User: The target is a TfoX C-terminal domain-containing protein from Candidatus Peregrinibacteria.

Target sequence: MGQLKTLPNIGKKMEKHLSEIGVSTLNDLKKMGALEAWRRIRAKDPQKDCCICALYALEGAIMGIRWHELPEKVKEALREKANEERTASF

Starting nanobody, numbered sequentially along the chain: DVQLVESGGGSVQAGGSLRLSCAASGKTFMLKGMGWFRQAPGKEREGVAAGSTDGGTTYYADSVKGRFTVSLDNAENTVYLQMNSLKPEDTALYYCAARVLNLPTYGREKNYNEWGQGTQVTVSS

Predicted starting complex, target first:
Amino acid sequence: MGQLKTLPNIGKKMEKHLSEIGVSTLNDLKKMGALEAWRRIRAKDPQKDCCICALYALEGAIMGIRWHELPEKVKEALREKANEERTASF
Amino acid sequence: DVQLVESGGGSVQAGGSLRLSCAASGKTFMLKGMGWFRQAPGKEREGVAAGSTDGGTTYYADSVKGRFTVSLDNAENTVYLQMNSLKPEDTALYYCAARVLNLPTYGREKNYNEWGQGTQVTVSS
């Protein structure tokens, strides 16, 4: 069901972005993963409305915690993969 | 943040079996998958078998399919590798590894964030 707004870190704006990439439930988000969801939202948004904090928010939503409570190891891994995305587009 | 401890390595004759275990402790709630890599002398470390903690994904290298089975016990935060029909070419140092992101490729060591010390498996002819 449309339960995304009940997740930590997910507001109305992010729920809209997720729906535009075909993600309407927590299970949809878990299957796609935070990094892939973040990448697809960025691909659809020419204004780059999806900073690294949005990536942390998505991962936190999957894990059921506020994004600033993510383990540092998780944030490091996310930053590393996000940087690979930027360099790979060259 | 997470410690991985392997056990179960040893020596066995070709055709035999071994079962490896790897127990995770610490902030295990962050783990999205666990698995096994191996490195034979003079070779690159390669993925052997891995699985997601949600049980939805299982990976096996072609060289071990049908002979090895990976399984996860989420209640004990432990991953197992059942190795059957062992061959001399399976001789290697076997590492437990764990990942903190849900990424699609389970055989790539760059996708794993926590590593054990390794346990030796030796298969004699």

Expert: All structures and binding effects here are computed, not measured.

User: What does E114P do in the binder's CDR3?

Expert: The modelled interaction gets weaker. E114 forms a salt bridge with target K73, while proline makes no lasting contact. Losing that charge pair probably contributes, and proline may also constrain the loop.

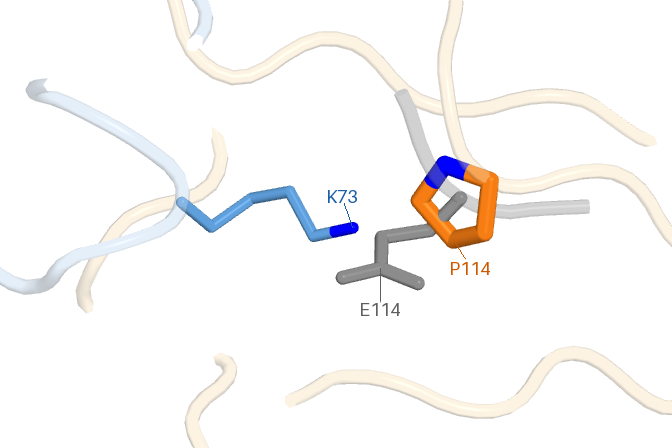
E114P near target K73, with the old side chain gray, the new one orange and target residues blue. In every panel, a dashed line is a polar contact in that particular model; only those that persist from model to model count as bonds in the text.

User: And N113L, next door?

Expert: Predicted binding is reduced. Leucine keeps asparagine's contact with target K73 and adds A77, while binder M30 and N102 gain contacts with target M63 and G33. However, binder M30 and V100 lose K73, and F29 loses target P71, so the larger side chain may unsettle its neighbours.

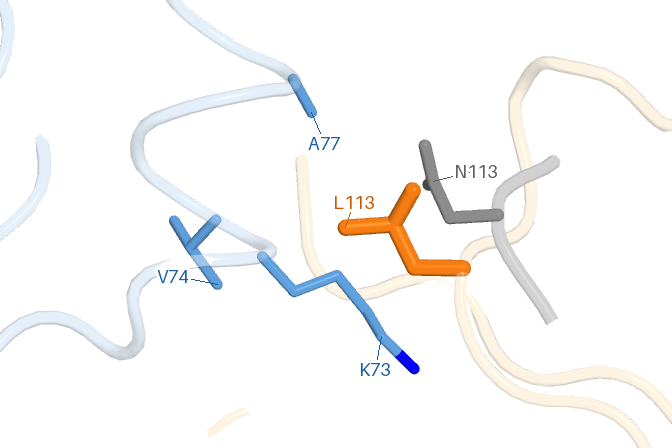
N113L with target K73, V74 and A77.

User: What about M30D in CDR1 with N102W in CDR3?

Expert: This design comes out far behind in the prediction. Aspartate keeps methionine's contacts with target P71 and V74 but loses K73. Tryptophan trades a hydrogen bond to the backbone of target K30 for contact with I62. Binder K32 gains target M63, but F29 loses it and L103 loses target K81. Either a charge beside nonpolar residues or the bulky ring could be responsible.

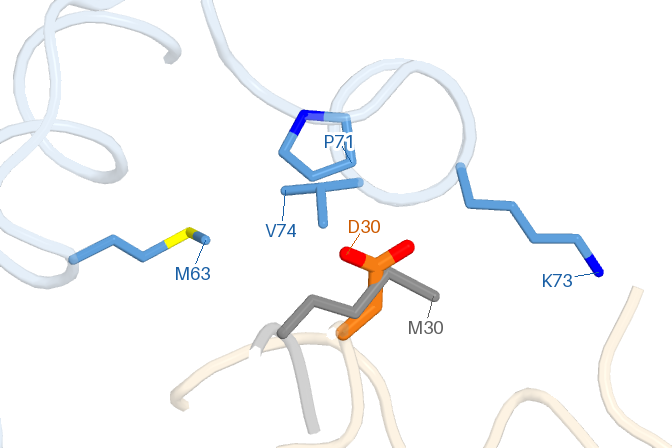
M30D with target M63, P71, K73 and V74.

User: How does F29L in CDR1 fare with E114A?

Expert: The pair is predicted to be harmful. Binder F29 rests against target M63 and P71, and the smaller leucine holds neither. Alanine also gives up the salt bridge to target K73, so the cost cannot be assigned to one mutation.

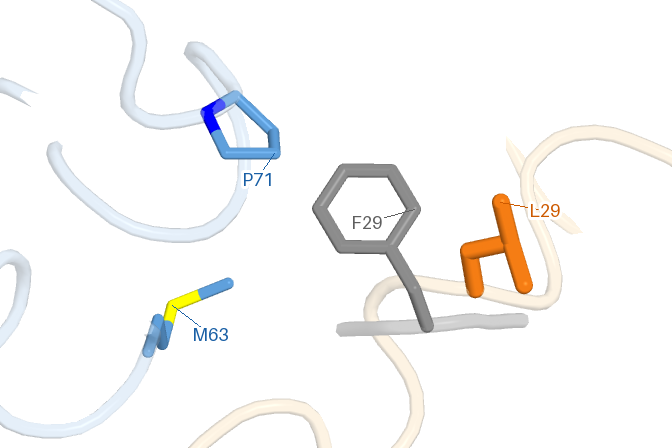
F29L with target M63 and P71.

User: What happens with L101I and L103Y, both in CDR3?

Expert: Predicted binding is essentially unchanged. Isoleucine touches target A77 and L78 as leucine does. Tyrosine keeps target K81 and adds L35, while binder V100 loses target K73. The starting nanobody remains the best design so far.

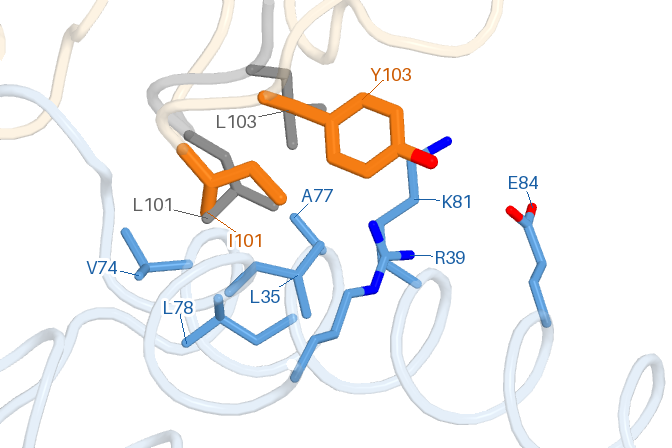
L101I and L103Y with target L35, R39, V74, A77, L78, K81 and E84.

User: And V100D in the same loop?

Expert: The modelled interaction gets much weaker. Valine lies against target K73 and V74, but with aspartate the nanobody has no reliable placement. Despite the nearby lysine, this site seems to need a nonpolar group, probably because a carboxylate is costly to bury.

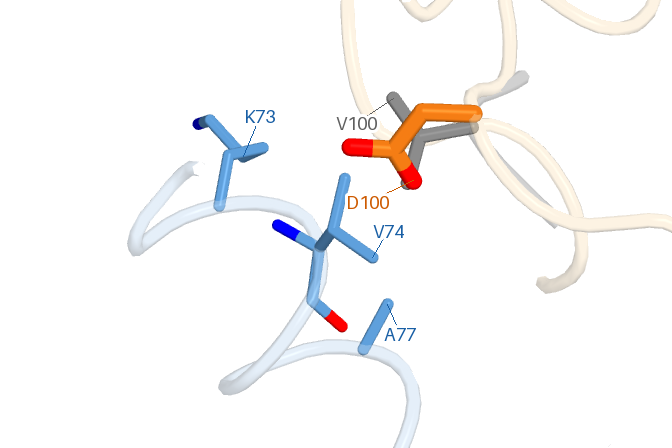
V100D laid onto the earlier design's pose, with target K73, V74 and A77.

User: What does L101I do alone?

Expert: It is predicted to be harmless, though it brings no gain. Both side chains contact target A77 and L78, suggesting that this greasy patch accepts either branching pattern.

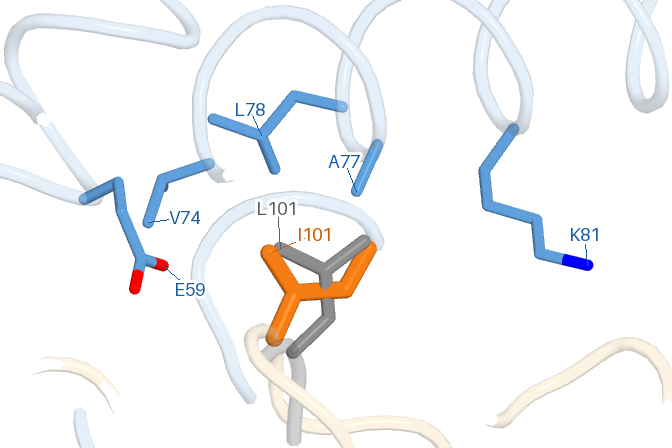
L101I with target E59, V74, A77, L78 and K81.

User: How about V100P with L103Y?

Expert: Predicted binding is sharply reduced. Binder V100 and L103 normally meet target K73, V74 and K81, but this design finds no dependable arrangement. Since L103Y is tolerated alongside L101I, proline is the likelier cause, perhaps by distorting CDR3.

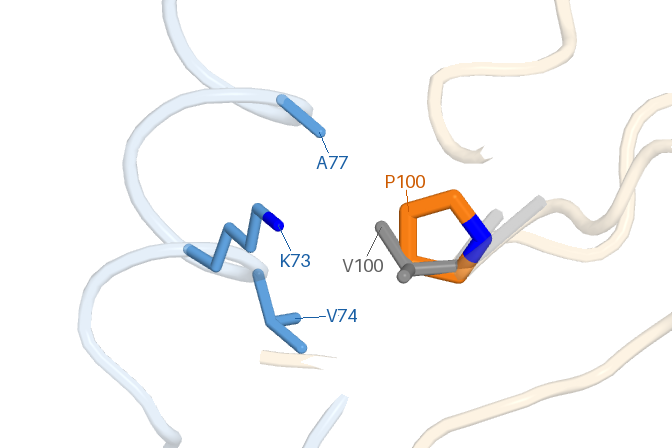
V100P with target K73, V74 and A77.

User: What is the effect of K32L in CDR1?

Expert: It comes out behind in the prediction. Binder K32 forms a salt bridge with target E59, whereas the uncharged leucine finds no stable partner. Added packing between binder E114 and target K73 does not compensate.

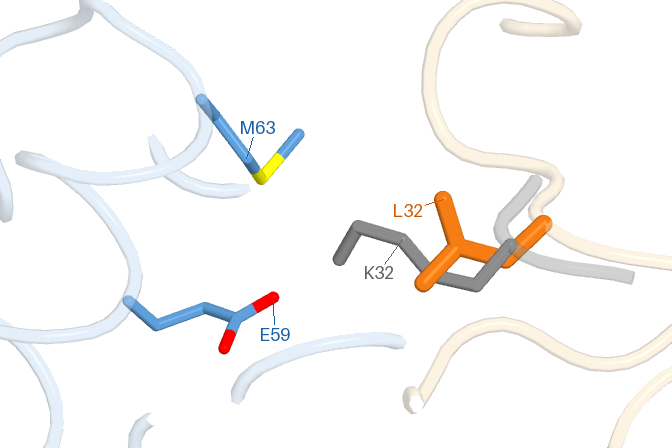
K32L with target E59 and M63.

User: And K32V?

Expert: This mutation is also predicted to be harmful. Valine loses the bridge to target E59 and puts nothing in its place. Both substitutions point to a need for lysine's reach and positive charge.

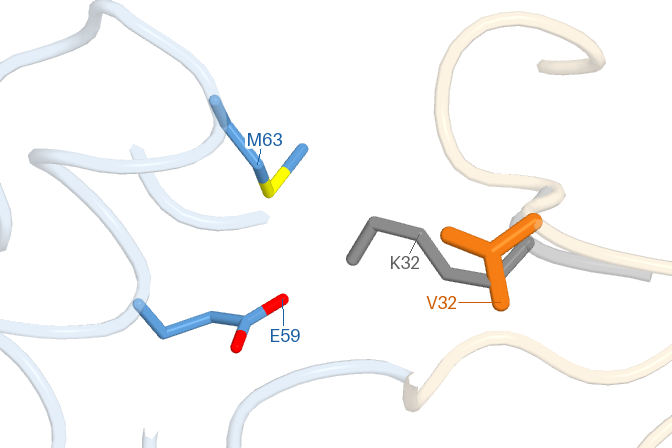
K32V with target E59 and M63.

User: What about V100I together with L103F?

Expert: Predicted binding is improved, and this becomes the best design so far. Isoleucine keeps target K73 and V74 and extends to A77, while phenylalanine takes over leucine's contact with K81. Elsewhere, binder D1 gains a salt bridge to K73, and N102 and P104 settle against target K30 and E36, though F29 loses target M63. The larger nonpolar side chains may fill the interface better, but their contributions are not separated.

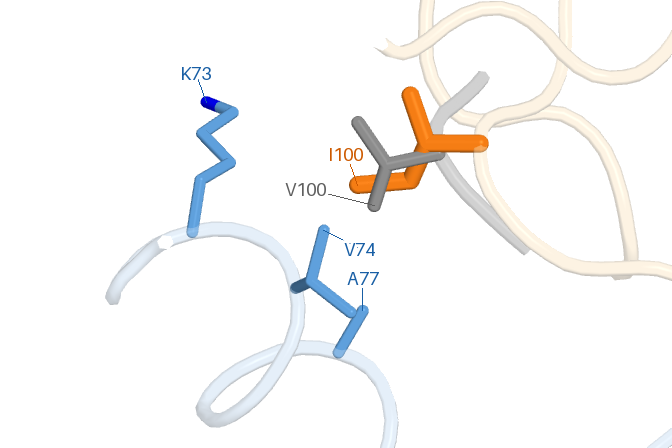
V100I with target K73, V74 and A77.

User: On that design, what do D54E in CDR2 and F103L do?

Expert: The modelled interaction gets far weaker. Glutamate turns a marginal contact with target K30 into a salt bridge, but leucine only grazes target L35 and K81. Binder N102 and P104 also lose the contacts they had gained. The ring at 103 may therefore support the loop, although D54E could share the blame.

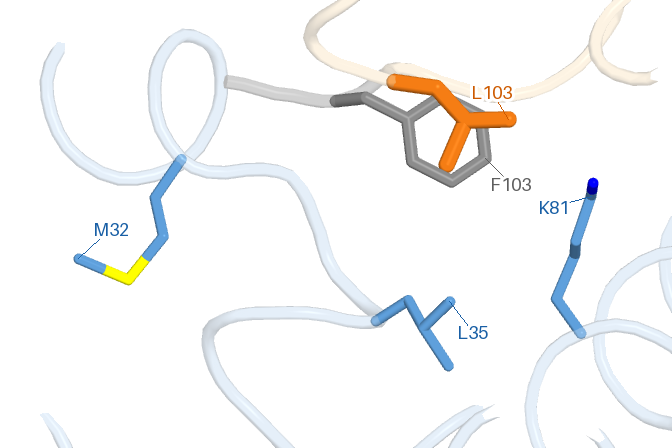
F103L with target M32, L35 and K81.

User: How does K32N fare?

Expert: It falls far behind in the prediction. In the best design so far, binder K32 pairs with target E59 and leans on M63. With asparagine, the complex cannot be placed with confidence. A short, neutral polar group apparently cannot stand in for lysine.

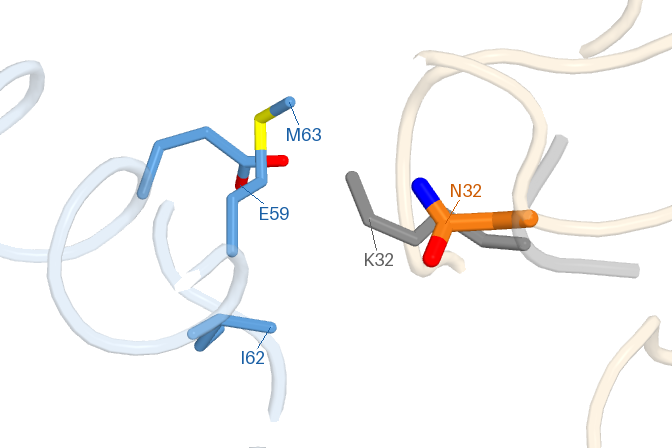
K32N with target E59, I62 and M63.

User: What about L101S?

Expert: Predicted binding is greatly reduced. Leucine covers target A77 and L78, while serine leaves the binding mode uncertain. Given that isoleucine is tolerated, the position probably needs nonpolar bulk, which serine lacks.

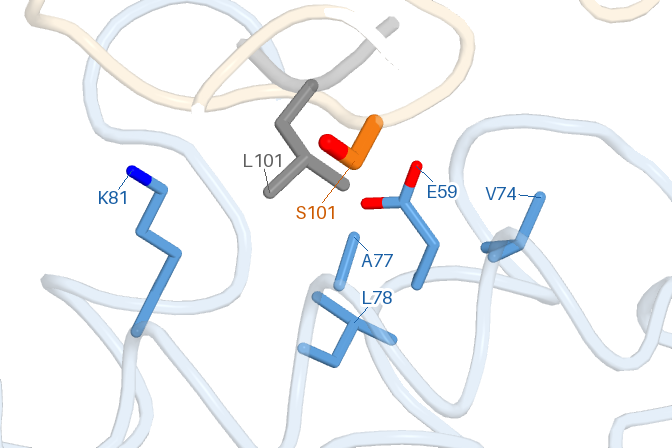
L101S with target E59, V74, A77, L78 and K81.

User: And N111T in CDR3?

Expert: It is predicted to be harmless, but is not carried forward. In the best design so far, binder N111 only brushes target K81, and threonine makes no consistent contact, so there seems little to lose.

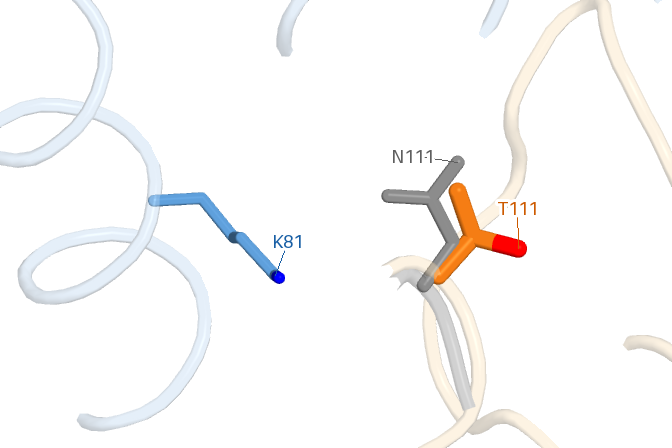
N111T with target K81.

User: What does E114Y do?

Expert: The modelled interaction gets stronger, making this the best design so far. With I100 and F103 in place, binder E114 no longer holds its starting salt bridge, so replacing it probably costs less than before. Tyrosine makes only a glancing contact with target K73, too little to explain the gain.

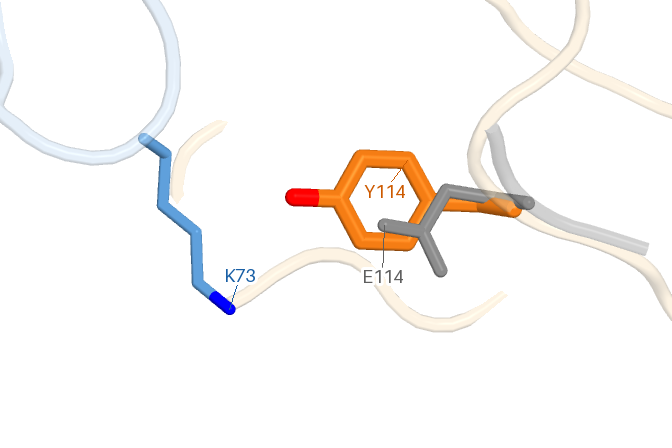
E114Y with target K73.

User: From there, what about T57Y in CDR2 with F103Y?

Expert: The pair is predicted to be very harmful. Binder T57 skims target K31 and F103 lies against target K81, but with both tyrosines no trustworthy complex emerges. Tyrosine at 103 is tolerated in an earlier design, which hints at crowding at 57, though neither mutation is isolated here.

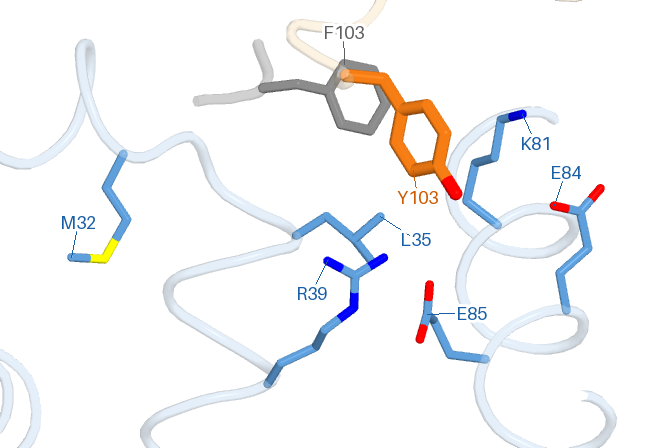
F103Y with target M32, L35, R39, K81, E84 and E85.

User: And I100Y?

Expert: This design comes out far behind in the prediction. Isoleucine fits against target K73, V74 and A77, whereas tyrosine leaves the nanobody without a settled position. The ring is probably too large for a site that suits valine and isoleucine.

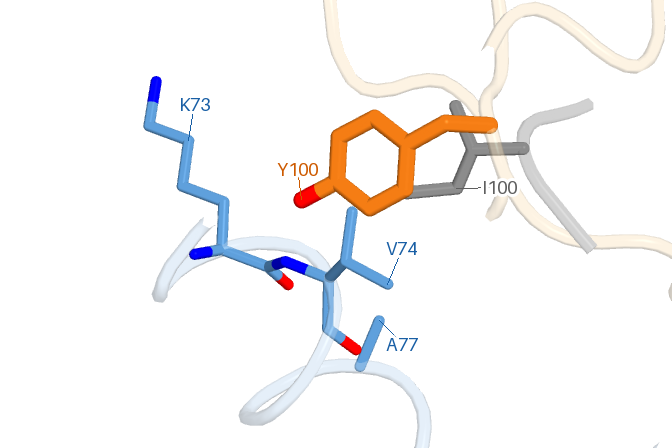
I100Y with target K73, V74 and A77.

User: Which design is best overall?

Expert: The one carrying V100I, L103F and E114Y, whose predicted binding is much improved over the start, with a confidently modelled interface.

Final sequence: DVQLVESGGGSVQAGGSLRLSCAASGKTFMLKGMGWFRQAPGKEREGVAAGSTDGGTTYYADSVKGRFTVSLDNAENTVYLQMNSLKPEDTALYYCAARILNFPTYGREKNYNYWGQGTQVTVSS

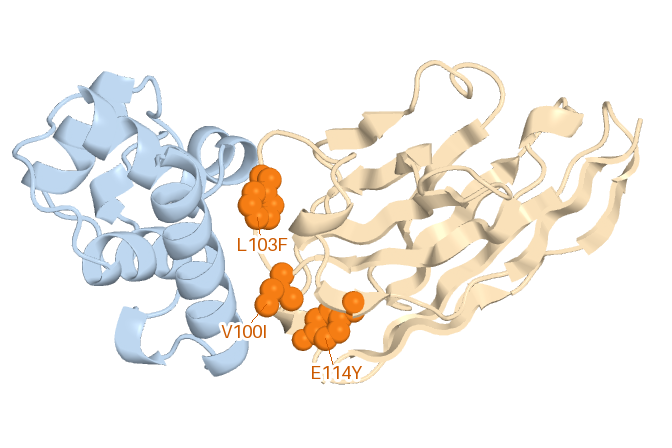
The final complex, with the target pale blue, the binder pale orange and side chains that differ from the start as orange spheres.

User: What does this target want from a binder?

Expert: The predictions favor nonpolar CDR3 side chains against the target helix bearing K73, V74, A77, L78 and K81. That means a compact branched residue at binder position 100, leucine or isoleucine at 101, and phenylalanine at 103, with I100 and F103 supported as a pair. In CDR1, they favor lysine at 32 to pair with target E59. Binder F29 and M30, which cover target P71, also seem worth keeping, though they are only changed in combinations.

Around this core, binder N102 meets target K30, P104 meets target M32 and E36, and framework D1 bridges to target K73. Binder N111 and the K110 backbone hydrogen-bond to target K81, although N111 appears replaceable. Tyrosine is favored at 114 once the glutamate's salt bridge is gone.

The predictions argue against aspartate, tyrosine and probably proline at 100, serine at 101, leucine at 113 and neutral replacements at 32. They also discourage pursuing a new contact when the design loses established ones in exchange.